# Shaping a minibinder against 7,8-dihydroneopterin aldolase

Our target is bacterial 7,8-dihydroneopterin aldolase: MSAGEPVRVEIRGLSAFGPHGVTEAEREVGCRIVLDISFTVAGCTAVADDELDGTVDYGAVAAVAAAIVRERSCRTLEHLCGVIADELAARFEIEELEIRAAKPEPPLAVAIDEVAISLLRAGKP

We start from this 92-residue minibinder: ERIIREINNGDFSDQVYVYLVEYSDGEIFYKYKFVSGNQRLVLYVKDDPESYRKAIRFLRAILNGEFPQYKLTPEFRRNIESAIKYFERKIQ

Structure prediction before any mutation:
């Protein structure tokens, strides 16, 4: 019986809206957050047997991440990524978790397309 | 986000862009983009009174100098004021 194979899962362009920002006024009005999430399923048996319980449900991963963006209020993108990472690590059997959180068209006097940060959790978080 | 359509019905100056947008989780917003030189002010507003009130409070905070990173030219100020009045009418 196969022990499974490592598989990298990538969720790209997950767009959600939530009450984030340094000032109370920004948090009240809310902002768009775009997440890119990737992780490793170390022993993915679904490669061989096409069974769902041999992998991680990436739809559920996306739903949990989007819910955190909607329901939590963070001052910094760094903290938002940390909250998402902690919750994903607690609920899913994943490794090498990377979360990129971007704020498109940030409210700055300088015209830039986005500000983003990436949080990397090596190994089993 | 997916842009469903651009809204151009004459309620705002040509420096204010309005889009209907959809997010990955199916939520729908009106995206208001105010352009002033290199400055961009973007708001996402739902068609409900609380969302309009939050938008008004944020725009008033900008007019009151609580976001000093914005340079409030006369035209930028007028466009913000017009948006506040528009949102106030939507609450009525």
């Amino acid at each position: 019986m196969s022990a499974g194979e490592p598989v990298r899962v990538e969720i790209r362009g997950l767009s959600a809206f939530g009450p984030h920002g340094v000032t109370e006024a920004e948090r009240e009005v809310g902002c768009r957050i775009v997440l890119d999430i990737s992780f490793t399923v170390a022993g993915c048996t679904a490669v061989a047997d096409d069974e769902l319980d041999g992998t991680v449900d990436y739809g559920a991963v996306a739903a949990v991440a989007a819910a955190i963006v909607r329901e939590r209020s963070c001052r910094t993108l760094e903290h938002l990524c940390g909250v998402i990472a902690d919750e994903l690590a607690a609920r899913f059997e994943i490794e090498e978790l990377e979360i990129r959180a971007a704020k498109p068209e940030p409210p700055l006097a300088v015209a830039i397309d986005e500000v983003a940060i990436s949080l990397l959790r090596a190994g089993k978080p | 986000e997916r842009i469903i359509r651009e809204i151009n019905n004459g309620d705002f100056s040509d420096q204010v862009y309005v889009y209907l947008v959809e997010y990955s989780d199916g939520e729908i917003f009106y995206k208001y983009k105010f352009v002033s030189g290199n400055q961009r002010l973007v708001l996402y507003v739902k068609d409900d009174p609380e969302s309009y009130r939050k938008a008004i409070r944020f725009l008033r905070a900008i007019l009151n100098g609580e976001f000093p990173q914005y340079k409030l030219t006369p035209e930028f100020r007028r466009n913000i004021e017009s948006a506040i009045k528009y949102f106030e009418r939507k609450i009525q």

Let's walk around the site. The target's strands present Ser15, Phe17 and Arg32, with Arg70 on a nearby helix. Another target helix offers Ala25, Glu28 and Val29, and a stretch of loop and strand runs from Glu105 to Ala111.

Every structure and every shift in binding here comes from computation, with no measurement to confirm it. A script picks the mutations, and we compare each design with the parent sequence, meaning the best one so far.

## Around the target's Pro107 and Ala25

We begin with Y70M, in a binder loop where tyrosine rests against the target's Pro107. In terms of predicted binding, it is an improvement over the parent sequence, so we keep it. Methionine touches the same proline, while the binder's Gln69 loses its hydrogen bond to that proline's backbone. These contacts don't explain the gain.

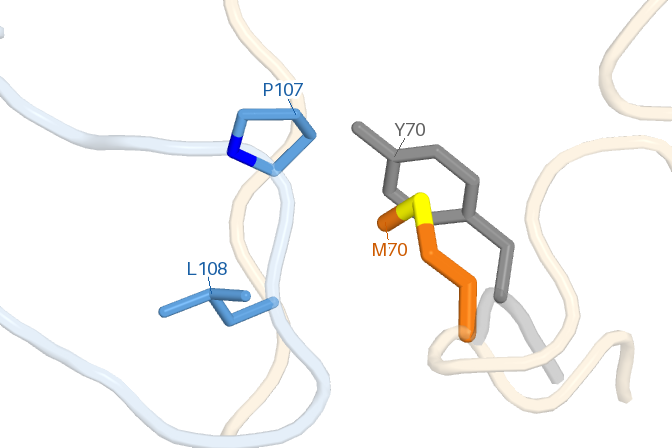
Here is Y70M, with the old side chain gray, the new one orange, and the target's Pro107 and Leu108 blue. In every panel, a dashed line is a polar contact in that particular model; a bond that most other predictions lack is treated as absent in the text.

Next come Q39K and A61K. The binder's Gln39, on strand 4, lies against the target's Ala109, and its Ala61, on helix 1, grazes the target's Ala25. Introduced into the parent sequence, the pair produces a predicted loss in binding. Lys39 finds no steady partner, Lys61 meets the target's Ala25, and the binder's Met70 leaves the target's Pro107. Charges may suit these nonpolar patches poorly, though we can't separate the two mutations.

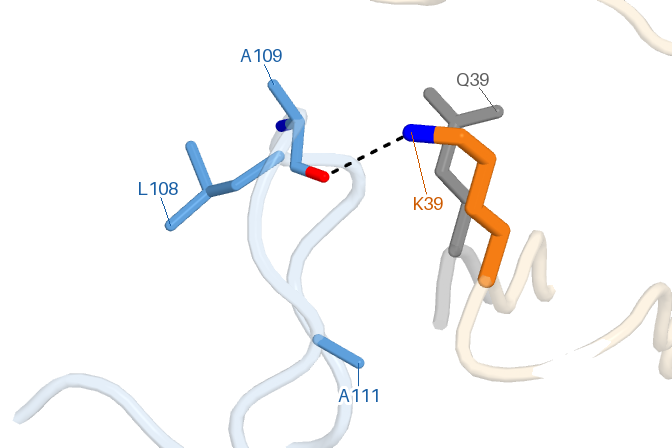
Q39K is shown beside the target's Leu108, Ala109 and Ala111.

Now take R40E with F58M. On strand 4, Arg40 brushes the target's Pro106 through Leu108; on helix 1, Phe58 sits against the target's Ala25, Glu26 and Val29. In the model, this variant looks like a far worse binder than its parent. It can't be placed reliably on the target, so lost aromatic packing and the charge reversal both remain suspects.

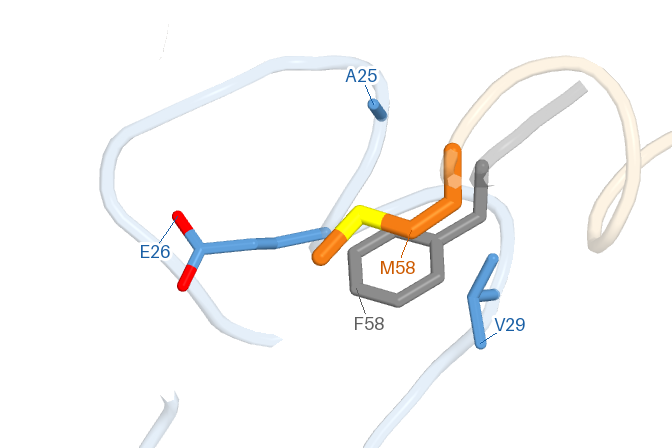
F58M appears with the target's Ala25, Glu26 and Val29.

K54R changes a helix 1 lysine that leans on the target's Glu28. For computed binding, it is neither a gain nor a loss, and Lys54 stays. Arginine keeps the packing and adds a hydrogen bond to that glutamate's backbone. One long, positive side chain seems to serve about as well as the other.

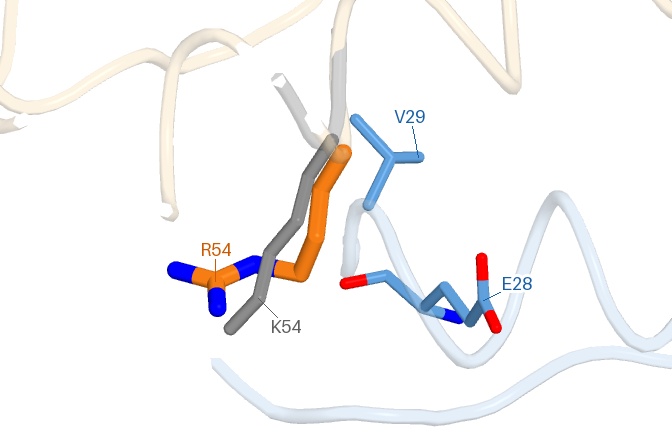
We see K54R next to the target's Glu28 and Val29.

## Along the target's Glu105 to Ala111

N38G alters a binder loop residue whose backbone hydrogen-bonds to the backbone of the target's Ala111. Put into the parent sequence, it produces no net change in predicted binding, so we leave it behind. The bond survives, and the binder's Arg40 gains salt bridges to the target's Glu105 and Asp113. Presumably the side chain at 38 matters little because the backbone does the work.

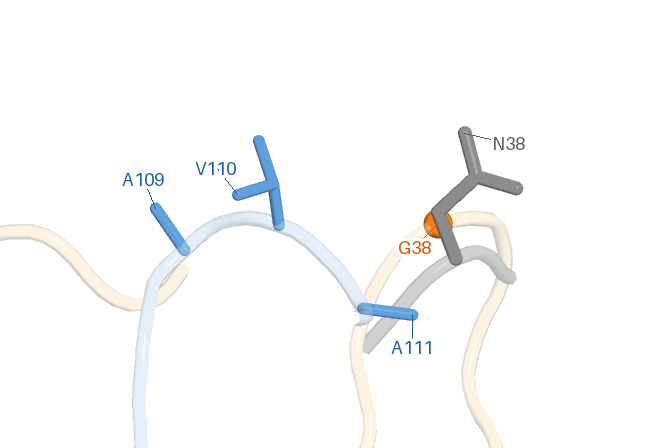
N38G is drawn with the target's Ala109, Val110 and Ala111.

What about K31Y? This lysine, on binder strand 3, forms a salt bridge with the target's Glu105. The modelled variant looks like neither a better nor a worse binder, and we keep the lysine. Tyrosine donates a hydrogen bond to the same glutamate, which may make up for the missing charge pair.

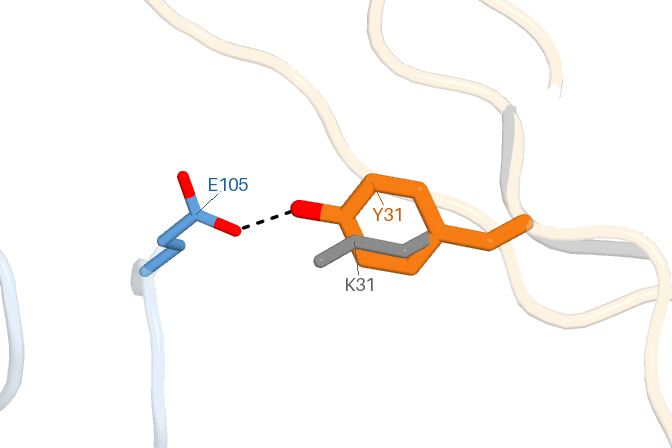
Here K31Y is shown with the target's Glu105.

On strand 4 we try Q39R and L41R, where Gln39 contacts the target's Ala109 and Leu41 just reaches the target's Pro107. In terms of expected binding, this is a large step backward. No trustworthy complex emerges, so we can only guess that bulky, charged side chains fit badly along this nonpolar stretch.

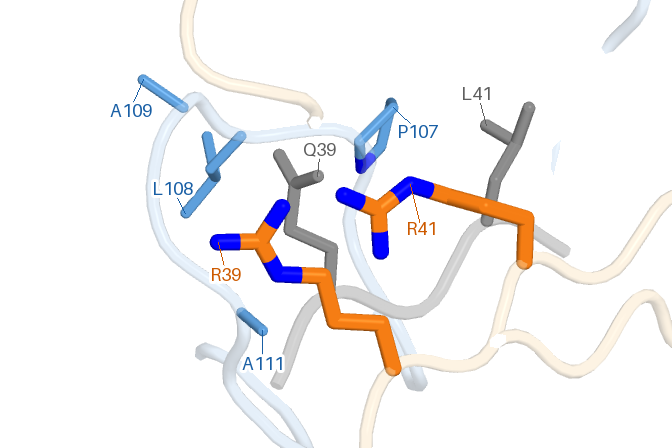
Q39R and L41R appear alongside the target's Pro107, Leu108, Ala109 and Ala111.

On the same strand, V42K replaces a valine nestled against the target's Glu105. In the parent sequence, it produces a loss in computed binding. Yet lysine makes a salt bridge with that glutamate and a hydrogen bond to the backbone of the target's Pro104. Perhaps valine's preference for strands is worth more than polar contacts that require a flexible lysine to shed water and hold still.

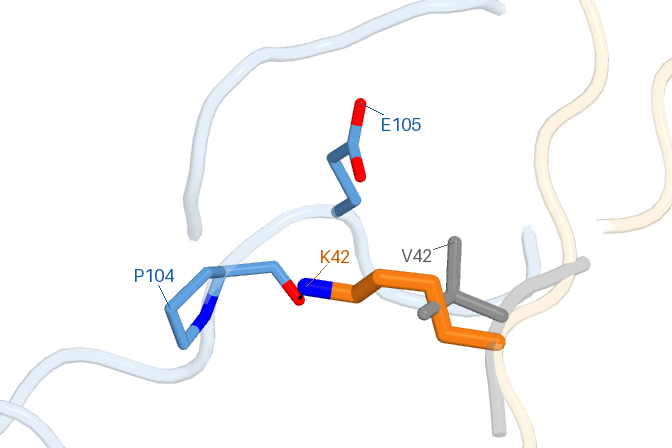
V42K is pictured with the target's Pro104 and Glu105.

The next design pairs D25Y with K33E. In this parent, the loop residue Asp25 only skims the target's Ser15, while Lys33, on strand 3, forms a salt bridge with the target's Glu105. The variant is predicted to be a worse binder. Tyr25 reaches the target's Ala63 and Ala66, but Glu33 holds no lasting contact. Turning an attraction into a possible repulsion could be the cost, although the tyrosine may contribute.

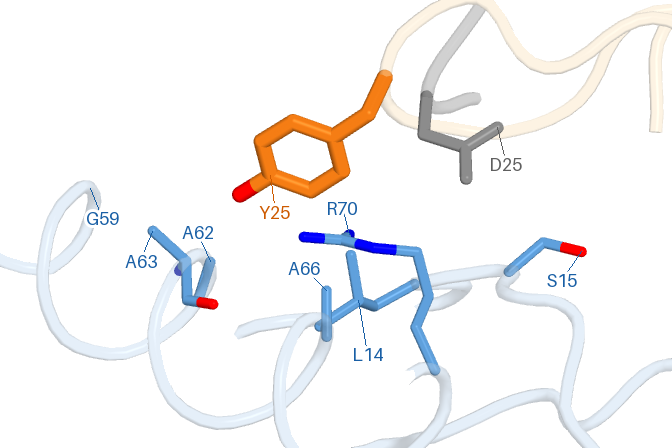
We see D25Y among target residues including Ser15, Ala63, Ala66 and Arg70.

Q39M changes only the binder glutamine that lies on the target's Ala109. For predicted binding, it comes out about even, so Gln39 remains. Methionine spreads across the target's Pro107, Leu108 and Ala109, while the binder's Ser24 loses a hydrogen bond to the target's Ser15 backbone. A nonpolar chain seems tolerated here, without a net benefit.

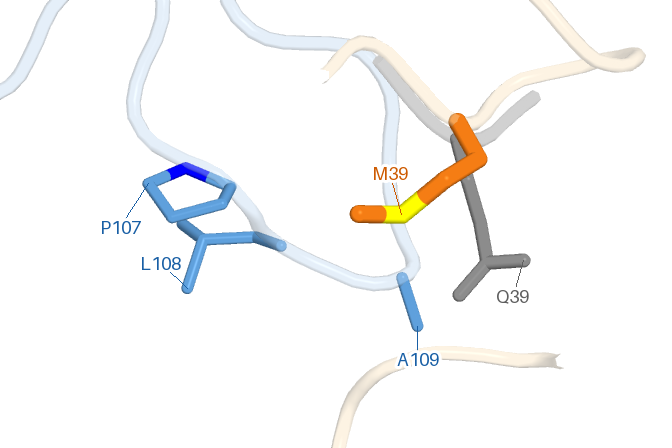
Q39M is drawn beside the target's Pro107, Leu108 and Ala109.

## Across the target's Ser15, Phe17 and Arg32

Now consider Y23E with K54T. Tyr23, on binder strand 2, lies over the target's Ser15 and Arg32, and the binder's Lys54 touches the target's Glu28. Introduced together, they produce a large predicted gain in binding, and both join the parent sequence. Glu23 hydrogen-bonds to the target's Ser15 and forms a salt bridge with its Arg32; Thr54 contacts the target's Val29 as well as Glu28. The charge pairing, the compact threonine's fit, or both could be responsible.

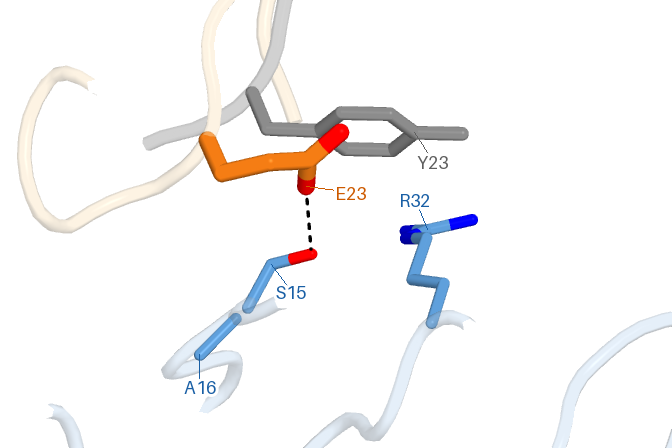
Y23E appears with the target's Ser15, Ala16 and Arg32.

From there we make D25N and Y44K. The binder's Asp25 now pairs with the target's Arg70, and its Tyr44, on strand 4, rests on the target's Phe17 and Arg32. Computationally, this variant looks like a much weaker binder, with no dependable bound arrangement. Plausibly it suffers from removing one arginine's acidic partner while replacing a ring with a positive charge beside the other.

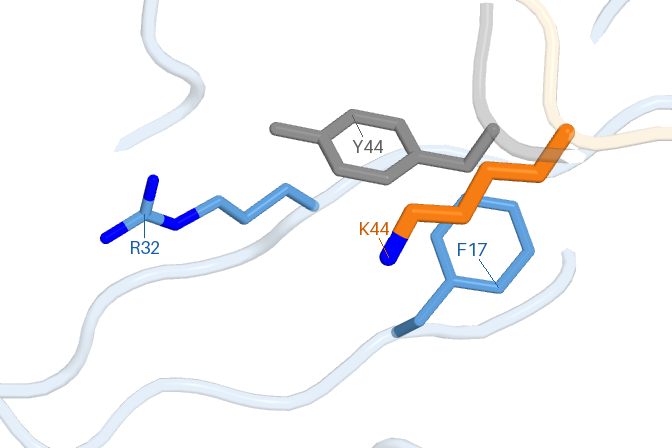
Y44K is shown with the target's Phe17 and Arg32.

Then come E23M and Y44F, changing the glutamate that engages the target's Ser15 and Arg32 and the tyrosine on its Phe17 and Arg32. In terms of modelled binding, this is an improvement, and we carry both forward. Met23 covers the target's Ser15, Ala16, Phe17 and Arg32, while Phe44 keeps the tyrosine's partners. The binder's Arg40 gains a backbone hydrogen bond with the target's Ala109, though the binder's Lys33 loses its salt bridge. Broader nonpolar packing may outweigh the lost charge pairs, but neither mutation can claim the credit alone.

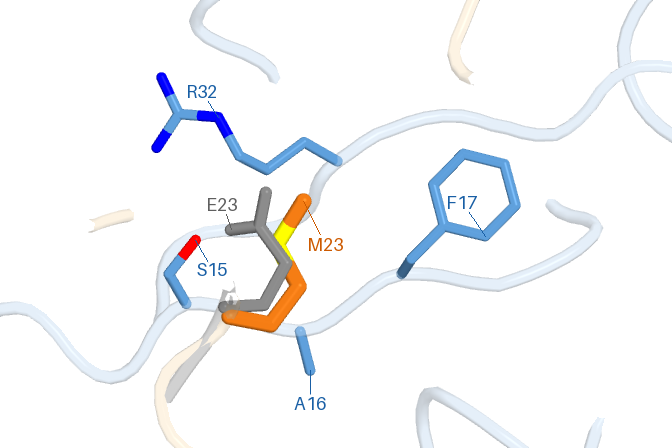
Here is E23M with the target's Ser15, Ala16, Phe17 and Arg32.

## Between the target's Val29 and Leu108

Next are L41A and R57Y. The binder's Leu41 now sits against the target's Leu108, and Arg57, on binder helix 1, forms a salt bridge with the target's Glu28. Added to the parent sequence, the pair produces a large loss in expected binding. Ala41 scarcely reaches the target's Pro107 and Leu108, and Tyr57 merely grazes its Ala25 and Glu28. The binder's Met23 also leaves the target's Phe17. Giving up both hydrophobic bulk and a charge pair is the likely problem.

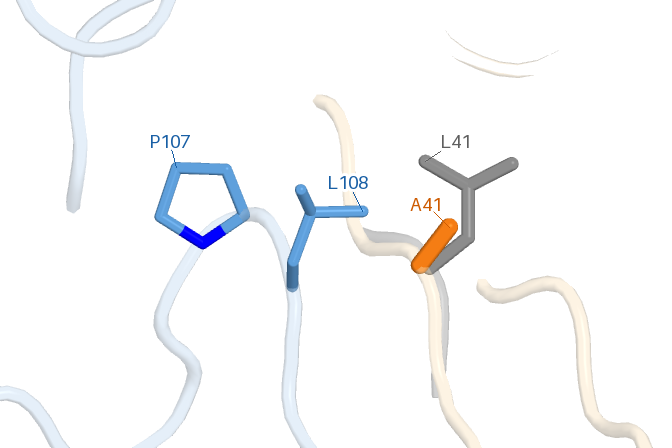
L41A is pictured beside the target's Pro107 and Leu108.

Take R40H with F67M. The binder's Arg40 bonds backbone to backbone with the target's Ala109, and its loop residue Phe67 spans the target's Ala25 and Leu108. In the prediction, this variant looks like a worse binder. His40 preserves the backbone bond, but Met67 retains only the target's Leu108, which the binder's Leu41 no longer packs against. Thinner packing may be the reason, though we can't clear the histidine.

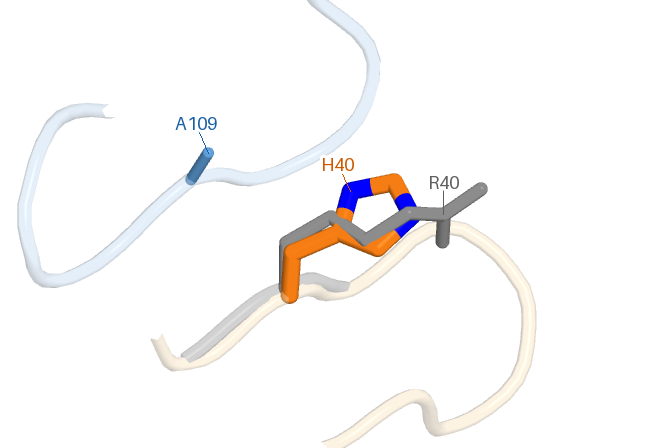
R40H is drawn with the target's Ala109.

Now we try E27D and F58L. Glu27, on binder strand 3, lightly touches the target's Phe17 and Arg70, while the binder's Phe58 contacts the target's Ala25, Val29, Pro107 and Leu108. For computed binding, this is a step backward. Asp27 has no stable partner, Leu58 keeps only the target's Val29, and the binder's Leu41 slips off the target's Leu108. Leucine is probably too small to bridge the two surfaces, although the shorter acid could also matter.

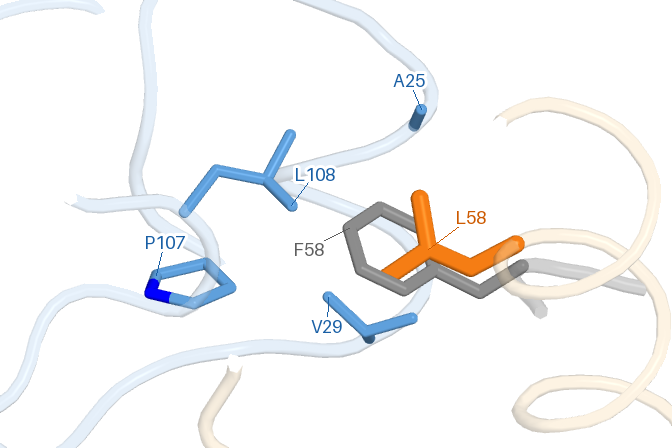
F58L appears among the target's Ala25, Val29, Pro107 and Leu108.

D25E with F58Y changes that same phenylalanine, along with the aspartate paired with the target's Arg70. Brought into the parent sequence, they produce a predicted loss in binding. Glu25 keeps the salt bridge and touches the target's Ala66. Tyr58 lies on the target's Ala25, Glu26 and Val29, giving up Pro107 and Leu108, and the binder's Arg40 loses its backbone bond. The hydroxyl may be unwelcome in this nonpolar space, but its effect isn't isolated.

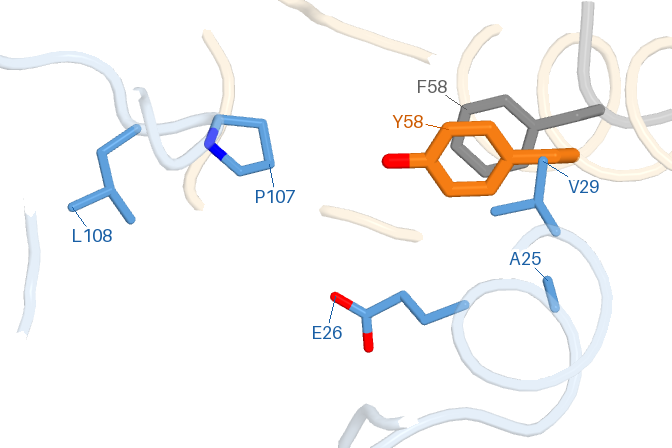
We see F58Y with the target's Ala25, Glu26, Val29, Pro107 and Leu108.

## The whole interface

Our best design carries Y23M, Y44F, K54T and Y70M, and is predicted to bind far better than the starting one.

Here is its sequence: ERIIREINNGDFSDQVYVYLVEMSDGEIFYKYKFVSGNQRLVLFVKDDPESYRTAIRFLRAILNGEFPQMKLTPEFRRNIESAIKYFERKIQ

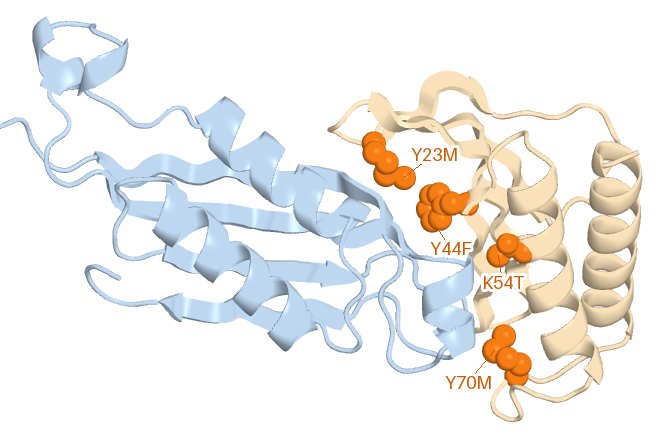
The final complex shows the target in pale blue and the binder in pale orange, with side chains that differ from the start as orange spheres.

So what does this target want? The predictions favor nonpolar coverage of its Phe17 and Arg32, supplied by the binder's Met23 and Phe44, although glutamate at binder position 23 also features in a much improved design. They also favor a hydrophobic cluster around the target's Leu108, built from the binder's Leu41, Phe58, Ile62, Phe67 and Met70, with the phenylalanines reaching across to the target's Ala25 helix. A compact threonine at binder position 54 fits against that helix too.

Binder positions 38, 40 and 42 supply backbone hydrogen bonds to the target's Ala111, Ala109 and Pro107, with valine preferred over lysine at 42. The favored design also keeps complementary charges: binder Asp25 for target Arg70, binder Arg57 for target Glu28, and binder Lys31 for target Glu105, where a hydrogen-bonding tyrosine does about as well.

Remembering that most of these mutations come in pairs, the predictions advise against positive charges at binder positions 39, 41, 42, 44 and 61, acids at 33 and 40, and smaller or more polar replacements for Leu41, Phe58 and Phe67. Above all, they favor keeping that packing intact, since an added salt bridge or hydrogen bond need not improve predicted binding.